Shaping an antibody against a BrnT family toxin

The target, a BrnT family toxin from Actinomycetes (possibly a single domain of it): MRVTDAALKRGYTLEQIEHAVIHHIDEFHDQDDHSLAILVGPTQSGDLLEVGVVFAPDGITIETVVHVMPARPTFLRRLKKR

The starting antibody Fv: VH: QVQLQQSGAELVKPGASVKLSCKASGYTSIILSIYWVKQRPGQGLEWIGEINLNTGFTNFNEKFKSKATLTVDKSSSTAYMQLSSLTSEDSAVYYCTRPFFATYWGQGTLVTVSA VL: DIQMTQSPASLSVSVGETVTITCRASENLESRLAWYQQKQGKSPQLLVYAASKLKDGVPSRFSGSGSGTQYSLKINSLQSEDFGSYYCQHKDILPVTFGGGTKLEIK

Predicted starting complex, target first:
């Protein structure tokens, strides 16, 4: 799994990003690029992140992390309906 | 190749429980979530819930929350679904699936609840 | 929960005909809708994702369209291998829901 410079621009560590990916609680696919998805998951301290990932053609293997930010209200509302 | 291999057909009595398995194989580095789906004869598909194969974290359809228990054995990459207090309404084919652009479905497990 | 109303429930058609199956959602799906084909005795297979994107390897006689609450799957010039059941599915809001299905039978 590779992490781009753009994904690191908000100062999250590789350890925080990896923890959020492994412990994801939801997964959303991009409308325009099916290989791009957002994984929503916590860091070890409990901060909820949106982690943008690109999948390999198998649709299972994560090739690249391209974006990381705090979870947005839009995605939190979808999770709260549970 | 990625495969979801499900356990064999079950014939069970009302009131009993059954535990179905779904073994994931052919992937490499990050364990992902899978769905469980129910299909009754002559009826459509219903989403039961999902489970993170690495952590066991679950999301459920509220309709099934008291019926189904989802677990995982991380060491064997095997997800389990236990169905409890079985009735004839639980007679169905149950699928595990990784449903995205490169979709994978298990072959299905037939559960027949009969007195 | 988002309710998915699929029509028609069944359809008898001949090879070479063109078929349109519709799916209506109770809420705006923002094109987060998929179409599946299920042949008898087999698992469902993805045909279309994101309302209109064809999965790799799916014949071009299949097409998806629509937006908002109204979506369609069109099959041009039906082939014998196209008979089976078709389901729409959304996954924008949990729980994930499917349409009731359309059984496509040979006339």
């Amino acid at each position: 799994m590779r992490v781009t410079d753009a994904a690191l621009k908000r100062g999250y560590t590789l350890e925080q990003i990896e923890h959020a990916v492994i412990h994801h609680i939801d997964e959303f696919h991009d409308q325009d690029d099916h290989s791009l998805a957002i994984l929503v998951g916590p860091t070890q301290s409990g901060d909820l992140l949106e982690v943008g990932v690109v999948f390999a053609p198998d649709g299972i293997t994560i090739e690249t992390v391209v974006h990381v930010m705090p979870a947005r209200p839009t995605f939190l509302r979808r999770l709260k309906k549970r | 190749q990625v495969q979801l291999q499900q356990s064999g057909a079950e014939l069970v009595k009302p009131g009993a429980s059954v535990k179905l398995s779904c073994k994931a194989s052919g992937y490499t580095s990050i364990i992902l979530s899978i769905y469980w789906v129910k299909q009754r004869p002559g009826q459509g598909l219903e989403w039961i819930g999902e489970i993170n194969l690495n952590t066991g974290f679950t999301n459920f359809n509220e309709k099934f929350k008291s019926k189904a228990t989802l677990t995982v054995d991380k060491s064997s990459s095997t997800a389990y679904m236990q169905l409890s207090s079985l009735t004839s309404e639980d007679s169905a084919v149950y699928y595990c699936t990784r449903p995205f652009f490169a979709t994978y479905w298990g072959q299905g497990t037939l559960v027949t609840v009969s007195a | 929960d988002i309710q998915m109303t699929q029509s028609p429930a069944s359809l008898s058609v001949s090879v070479g005909e063109t078929v349109t199956i519709t799916c209506r959602a109770s809420e705006n799906l923002e094109s987060r809708l998929a179409w599946y084909q299920q042949k008898q005795g087999k698992s469902p297979q993805l045909l279309v994702y994101a309302a209109s994107k064809l999965k790799d390897g799916v014949p071009s006689r299949f097409s998806g369209s629509g937006s908002g609450t109204q979506y369609s799957l069109k099959i041009n010039s039906l082939q014998s291998e196209d008979f089976g059941s078709y389901y729409c599915q959304h996954k924008d809001i949990l729980p994930v829901t499917f349409g009731g299905g359309t059984k496509l039978e040979i006339k």

The site centred on the target's strand from I25 to H29, with I22, H23 and H24 just before it. Around it lay the stretches from H34 to A37 and F55 to I60, plus F75, R78 and R82 near the C-terminus. Below, antibody residues are labelled heavy or light, and unlabelled ones belong to the target. Numbering is sequential along each chain.

All structures and outcomes here were computed, with each change judged from a predicted interface and nothing measured. Each round altered the incumbent, the best design up to then.

1. The first replacements were F to N at heavy position 100, which lay against E27 and H29, and Y to D at light position 49, which rested on H34. With both, the complex was predicted to be about as stable as before, and the incumbent stayed. Heavy N100 touched H29 and hydrogen-bonded to the G59 backbone, while light D49 only grazed H34. The new bond may have offset the lost aromatic packing.

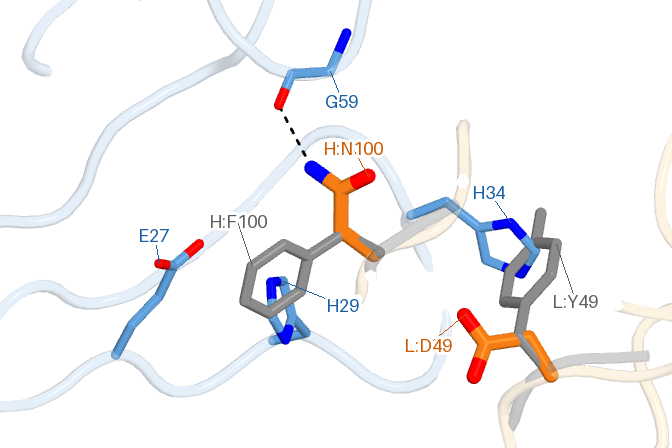
F to N at heavy 100 and Y to D at light 49, with old side chains gray, new ones orange, and target E27, H29, H34 and G59 blue. Here and below, any dashes link polar atoms that lie close in one sampled model; the text follows the consensus of the predictions, so the two can differ.

2. Next came L to Y at heavy 32, which sat against H24 and F55, and Y to E at heavy 104, which touched D58 and I60 and bonded to the D58 backbone. Predicted affinity was severely compromised. No reliable binding arrangement emerged. Tyrosine may have crowded the leucine's niche, and glutamate would have brought negative charge close to D58.

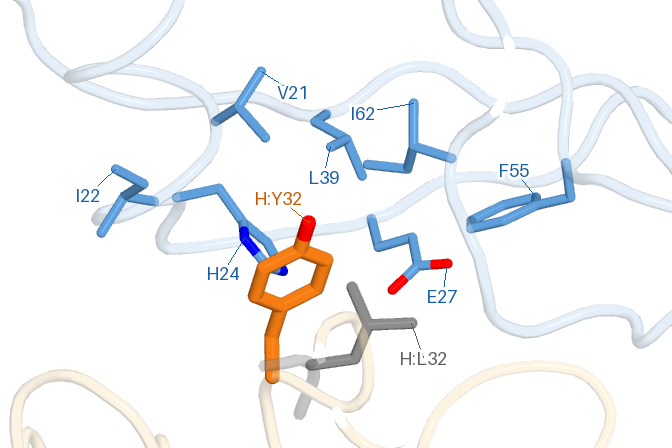
L to Y at heavy 32, with target I22, H24 and F55.

3. L to Y at heavy 32 returned, now with F to L at heavy 101, whose ring contacted H34, S35, F55, P57 and G59. As far as modelled binding went, the pair was detrimental. The antibody could not be placed with confidence. The shared tyrosine was a suspect, though leucine would also have covered less surface than the ring.

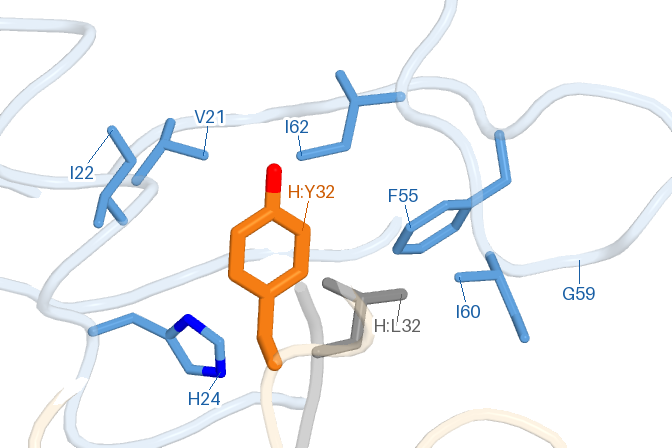
L to Y at heavy 32, with target H24, F55, I60 and I62.

4. This round made R to D at light 32, which bonded to the H29 backbone near the like-charged R78, and K to Q at light 91, which had no consistent contact. Together they were a large predicted loss for binding. The complex stayed uncertain. Aspartate might have suited R78, but was probably too short to keep the arginine's backbone bond.

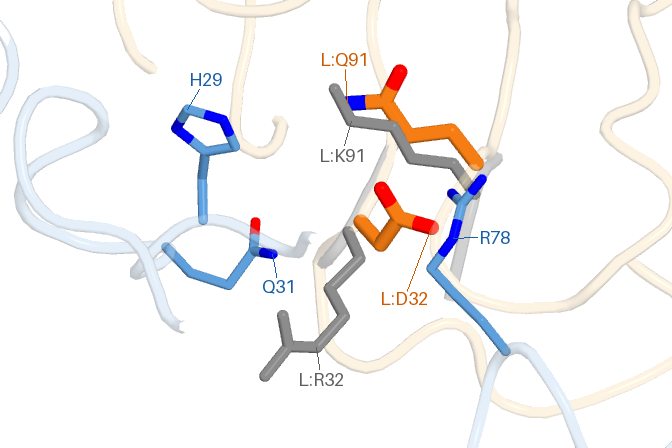
R to D at light 32 and K to Q at light 91, with target H29, Q31 and R78.

5. F to N at heavy 57, which covered I25, accompanied Y to W at heavy 104, the tyrosine beside D58 and I60. With these in place, the design was predicted to underperform the incumbent by far. No dependable structure resulted. Asparagine would make a poor partner for isoleucine, and tryptophan, though aromatic, lacks the tyrosine's hydroxyl.

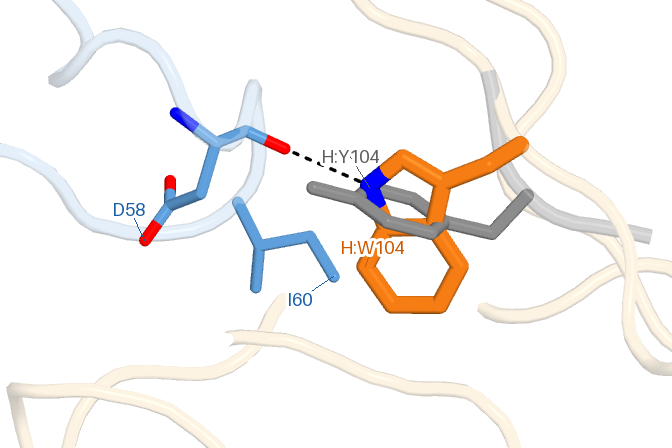
Y to W at heavy 104, with target D58 and I60.

6. N to K at heavy 52, which bonded to the backbone of I22 and H24, was paired with L to F at light 94, which touched R82. Placed in the incumbent, they shifted predicted binding unfavorably. Light F94 still touched R82, and heavy K52 formed a salt bridge with E27. However, position 52 lost its backbone bonds, and those from heavy S33 to H24 and heavy N59 to I25 went too. Bonds gained elsewhere apparently did not make up for this network.

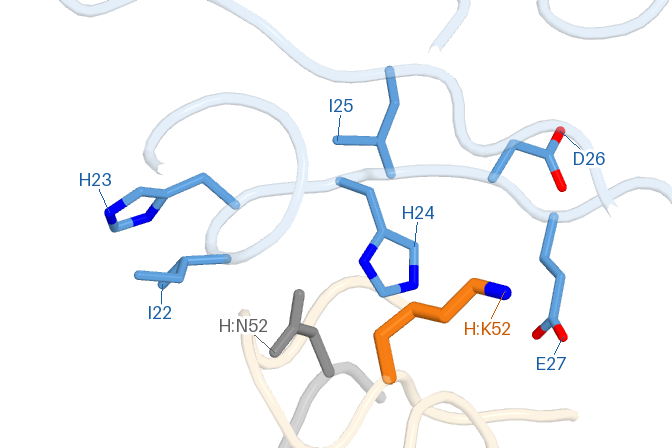
N to K at heavy 52, with target I22, H24, I25, D26 and E27.

7. The replacements here were S to I at heavy 33, a hydrogen-bond partner of H24, and F to R at heavy 101, the ring between H34 and F55. The resulting complex was expected to be less stable. Heavy I33 merely leaned on H24, while heavy R101 bonded to H29 and H34 but left F55. Heavy N52 and N59 lost backbone bonds to I22 and I25. Swapping the polar and nonpolar roles probably suited neither spot.

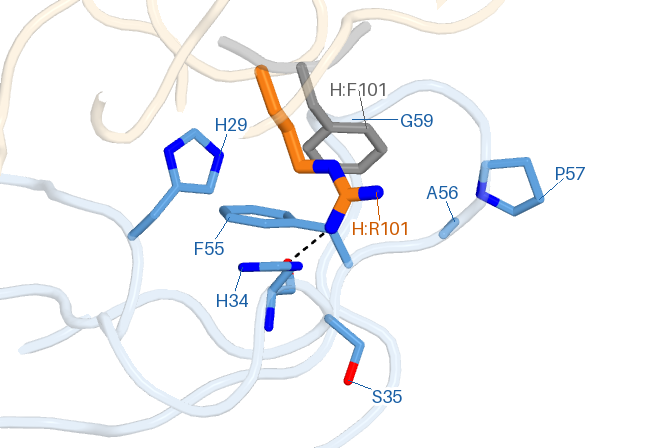
F to R at heavy 101, with target H29, H34, S35 and F55.

8. E to D at light 30, whose backbone bonded to Q31, came with L to F at light 94, next to R82. Predicted affinity improved, and this design became the incumbent. Light D30 only brushed Q31, and light F94 lay against D26. The larger ring may have filled the interface edge better, though neither replacement was tested alone. Its presence here also pointed to heavy K52 as the likelier problem in round 6.

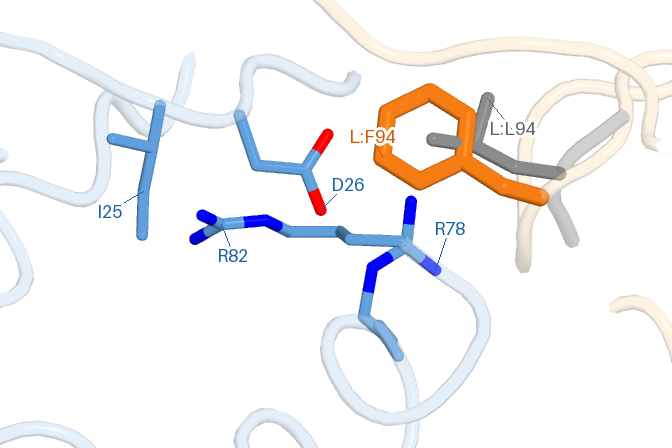
L to F at light 94, with target I25, D26, R78 and R82.

9. T to R at heavy 55, which touched H23, joined K to G at light 91. That lysine now made a salt bridge with D26 and bonded to the E27 backbone, despite lying near R78. For computed binding, the combination was strongly detrimental. No convincing placement was found. Glycine could supply neither of the lysine's bonds, and arginine may have been too bulky beside H23.

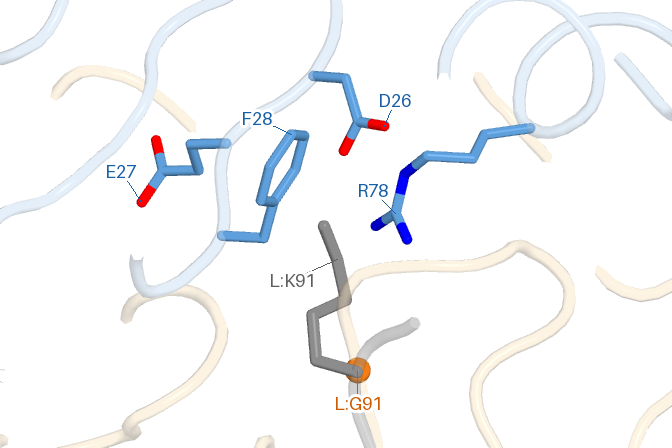
K to G at light 91, laid onto the earlier design's pose, with target D26, E27, F28 and R78.

10. Two heavy asparagines changed: N to T at 52, which bonded to I22 and H24, and N to E at 59, which bonded to the I25 backbone and touched R82. This was a major predicted loss for binding. Heavy E59 gained a salt bridge with R82, but heavy T52 only rested on H24. Both asparagines' backbone bonds disappeared, as did the bond from heavy S33 to H24. As in round 6, a charge pair seemed a poor trade for them.

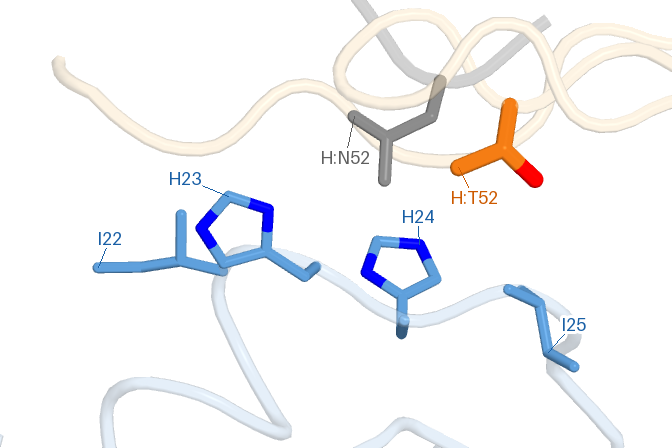
N to T at heavy 52, with target I22, H23, H24 and I25.

11. A to F at heavy 102, which skimmed P57 to G59, was combined with R to E at light 32, which lay on F28 and bonded to the H29 backbone. So equipped, the antibody was predicted to fall far short of the incumbent. Its position on the target was unresolved. As in round 4, an acid could not donate the arginine's hydrogen bond, though the added ring may also have lacked room.

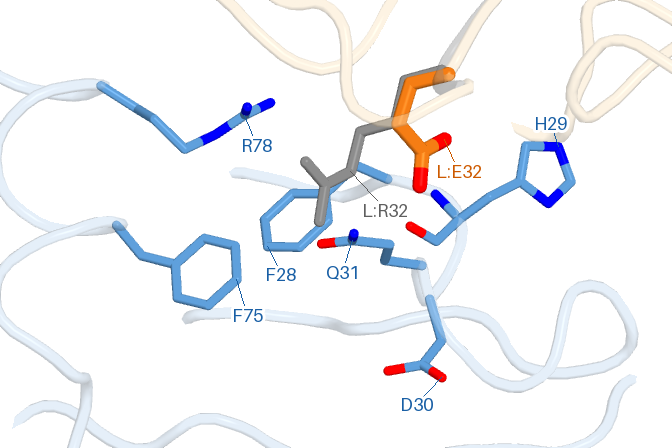
R to E at light 32, laid onto the earlier design's pose, with target F28, H29, Q31 and R78.

12. S to T at heavy 33, bonded to H24, went in with S to G at light 31, which grazed H34. Added to the incumbent, they shifted predicted binding favorably and were carried forward. Heavy T33 kept the H24 bond, and light G31 stayed marginal. Elsewhere, heavy F101 reached L36 and the light F94 backbone bonded to R82. Unlike isoleucine, threonine added bulk while keeping a hydroxyl, which may have helped, although the glycine could have contributed too.

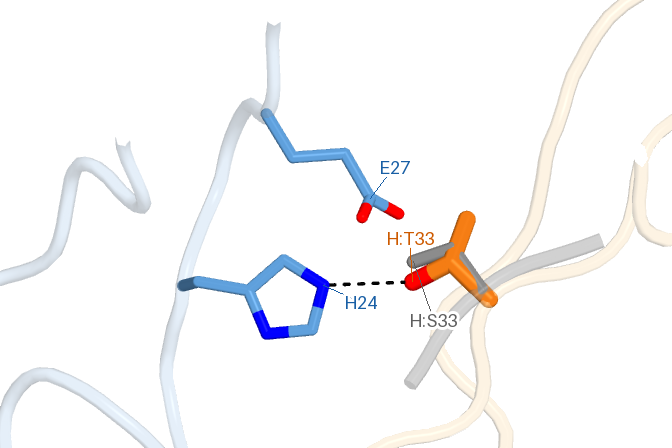
S to T at heavy 33, with target H24 and E27.

13. F to K at heavy 101, now nestled among H29, S35, L36, A37 and F55, came with K to S at light 53, which brushed H34 and S35. The complex was computed to be less stable with them. Heavy K101 scarcely reached H29, light S53 remained peripheral, and the light D30 backbone lost a bond to H34. Vacating the ring's largely nonpolar pocket was the likely cost.

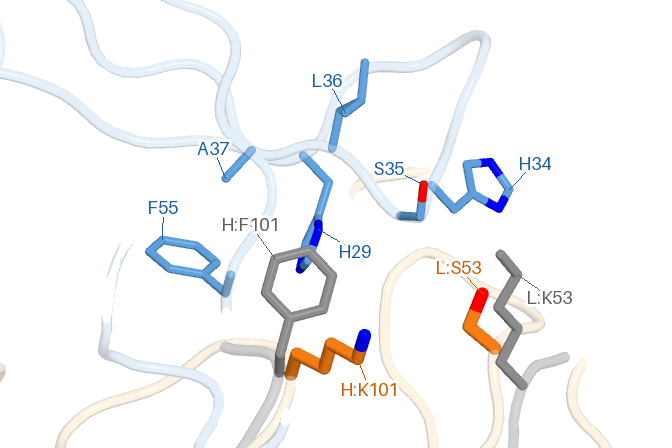
F to K at heavy 101 and K to S at light 53, with target H29, H34, L36, A37 and F55.

14. The same F to K at heavy 101 was tried with I to V at light 93, which contacted F75 and R78. Modelled affinity was badly compromised. No trustworthy complex formed in the prediction. Shortening the isoleucine may have weakened a second nonpolar contact on top of the lost ring.

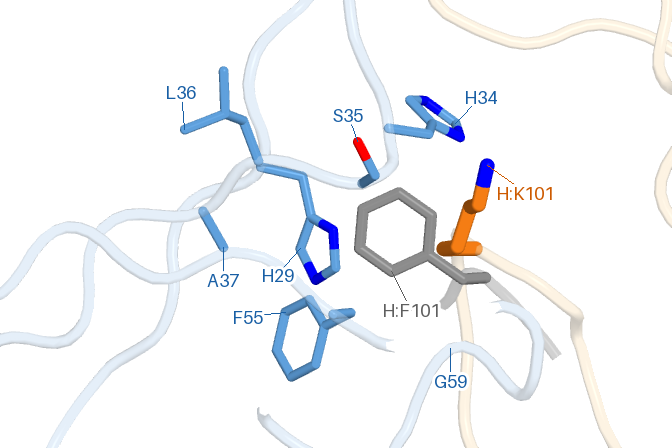
F to K at heavy 101, with target H29, S35, L36, A37 and F55.

15. I to V at light 93 was next paired with A to S at heavy 102, on the fringe of P57 to G59. As far as predicted binding went, this was detrimental. Heavy S102 touched G59, while light V93 kept R78 but lost F75. Bonds from light D30, R32 and F94 also vanished. Valine was perhaps too short to hold this side of the interface.

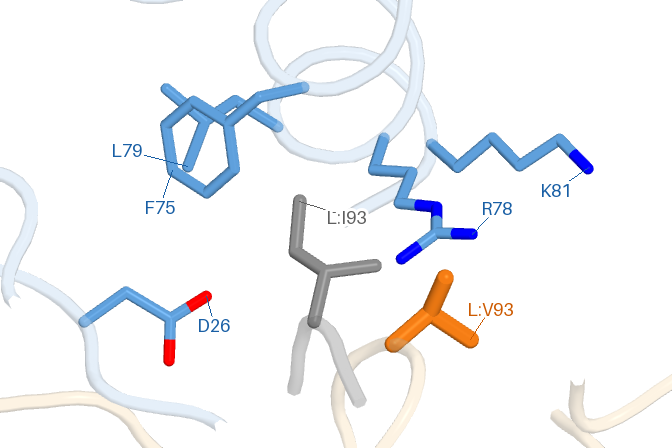
I to V at light 93, with target F75, R78 and L79.

16. P to L at heavy 99, which made no lasting target contact, accompanied I to V at light 93, beside F75 and R78. The pair was a steep loss for computed binding. Light V93 again missed F75. Heavy L99 still made no steady contact, but heavy F100 left F28, and heavy F101 traded L36 and A37 for H34. The proline may have been holding those rings in position.

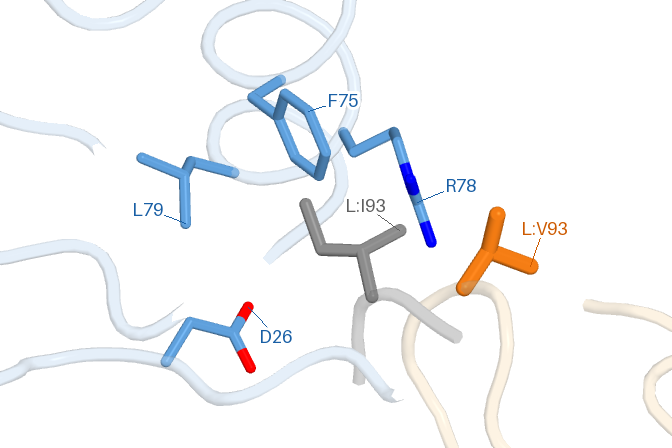
I to V at light 93, with target D26, F75 and R78.

17. Y to P at heavy 104, which bonded to the D58 backbone and touched I60, was paired with D to S at light 92, the salt-bridge partner of R78. With both in place, the design was expected to trail the incumbent widely. Heavy P104 lost contact, and light S92 held R78 only through a backbone bond. The salt bridge from light K91 to D26 also broke. Losing anchors on both chains probably explained the drop.

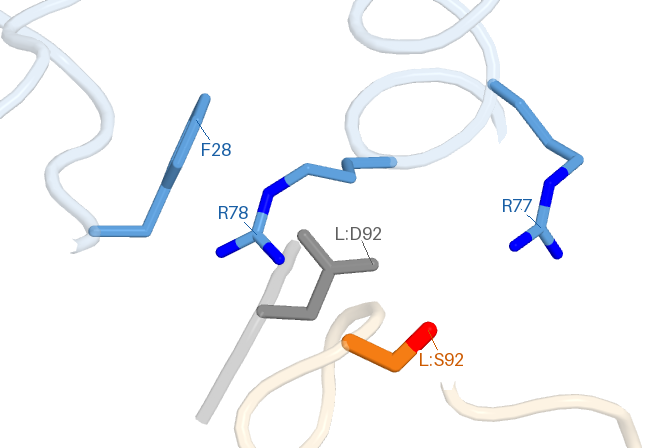
D to S at light 92, with target F28, R77 and R78.

The best design overall came from round 12. It carried S to T at heavy 33, and E to D, S to G and L to F at light 30, 31 and 94. It was predicted to bind far better than the start, with moderate confidence in the interface.

Its sequence: VH: QVQLQQSGAELVKPGASVKLSCKASGYTSIILTIYWVKQRPGQGLEWIGEINLNTGFTNFNEKFKSKATLTVDKSSSTAYMQLSSLTSEDSAVYYCTRPFFATYWGQGTLVTVSA VL: DIQMTQSPASLSVSVGETVTITCRASENLDGRLAWYQQKQGKSPQLLVYAASKLKDGVPSRFSGSGSGTQYSLKINSLQSEDFGSYYCQHKDIFPVTFGGGTKLEIK

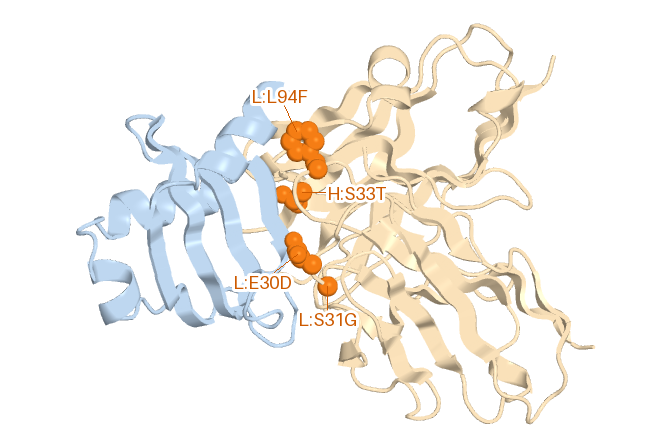
The whole final complex, with the target pale blue, the antibody pale orange, and side chains that differ from the start as orange spheres.

Because replacements came in pairs, the lessons for single positions remained inferences. The predictions favored compact hydrogen-bonding side chains along I22 to I25: threonine at heavy 33 and asparagines at heavy 52 and 59. They favored nonpolar cover from heavy F101 at L36, A37 and F55, heavy F57 at I25, heavy L32 near F55, and light I93 at F75, with a ring at light 94 near D26 and R82. Heavy Y104 suited D58 and I60, and heavy P99 seemed to support its loop. Heavy F100 appeared more negotiable.

The favored charges were light K91 facing D26, light D92 facing R78, and light R32 reaching the H29 backbone, alongside the untested heavy R98 at E27. The predictions argued against acids at light 32, positive charge at heavy 101, a shorter side chain at light 93, added bulk at heavy 32, and giving up backbone hydrogen bonds for a new salt bridge.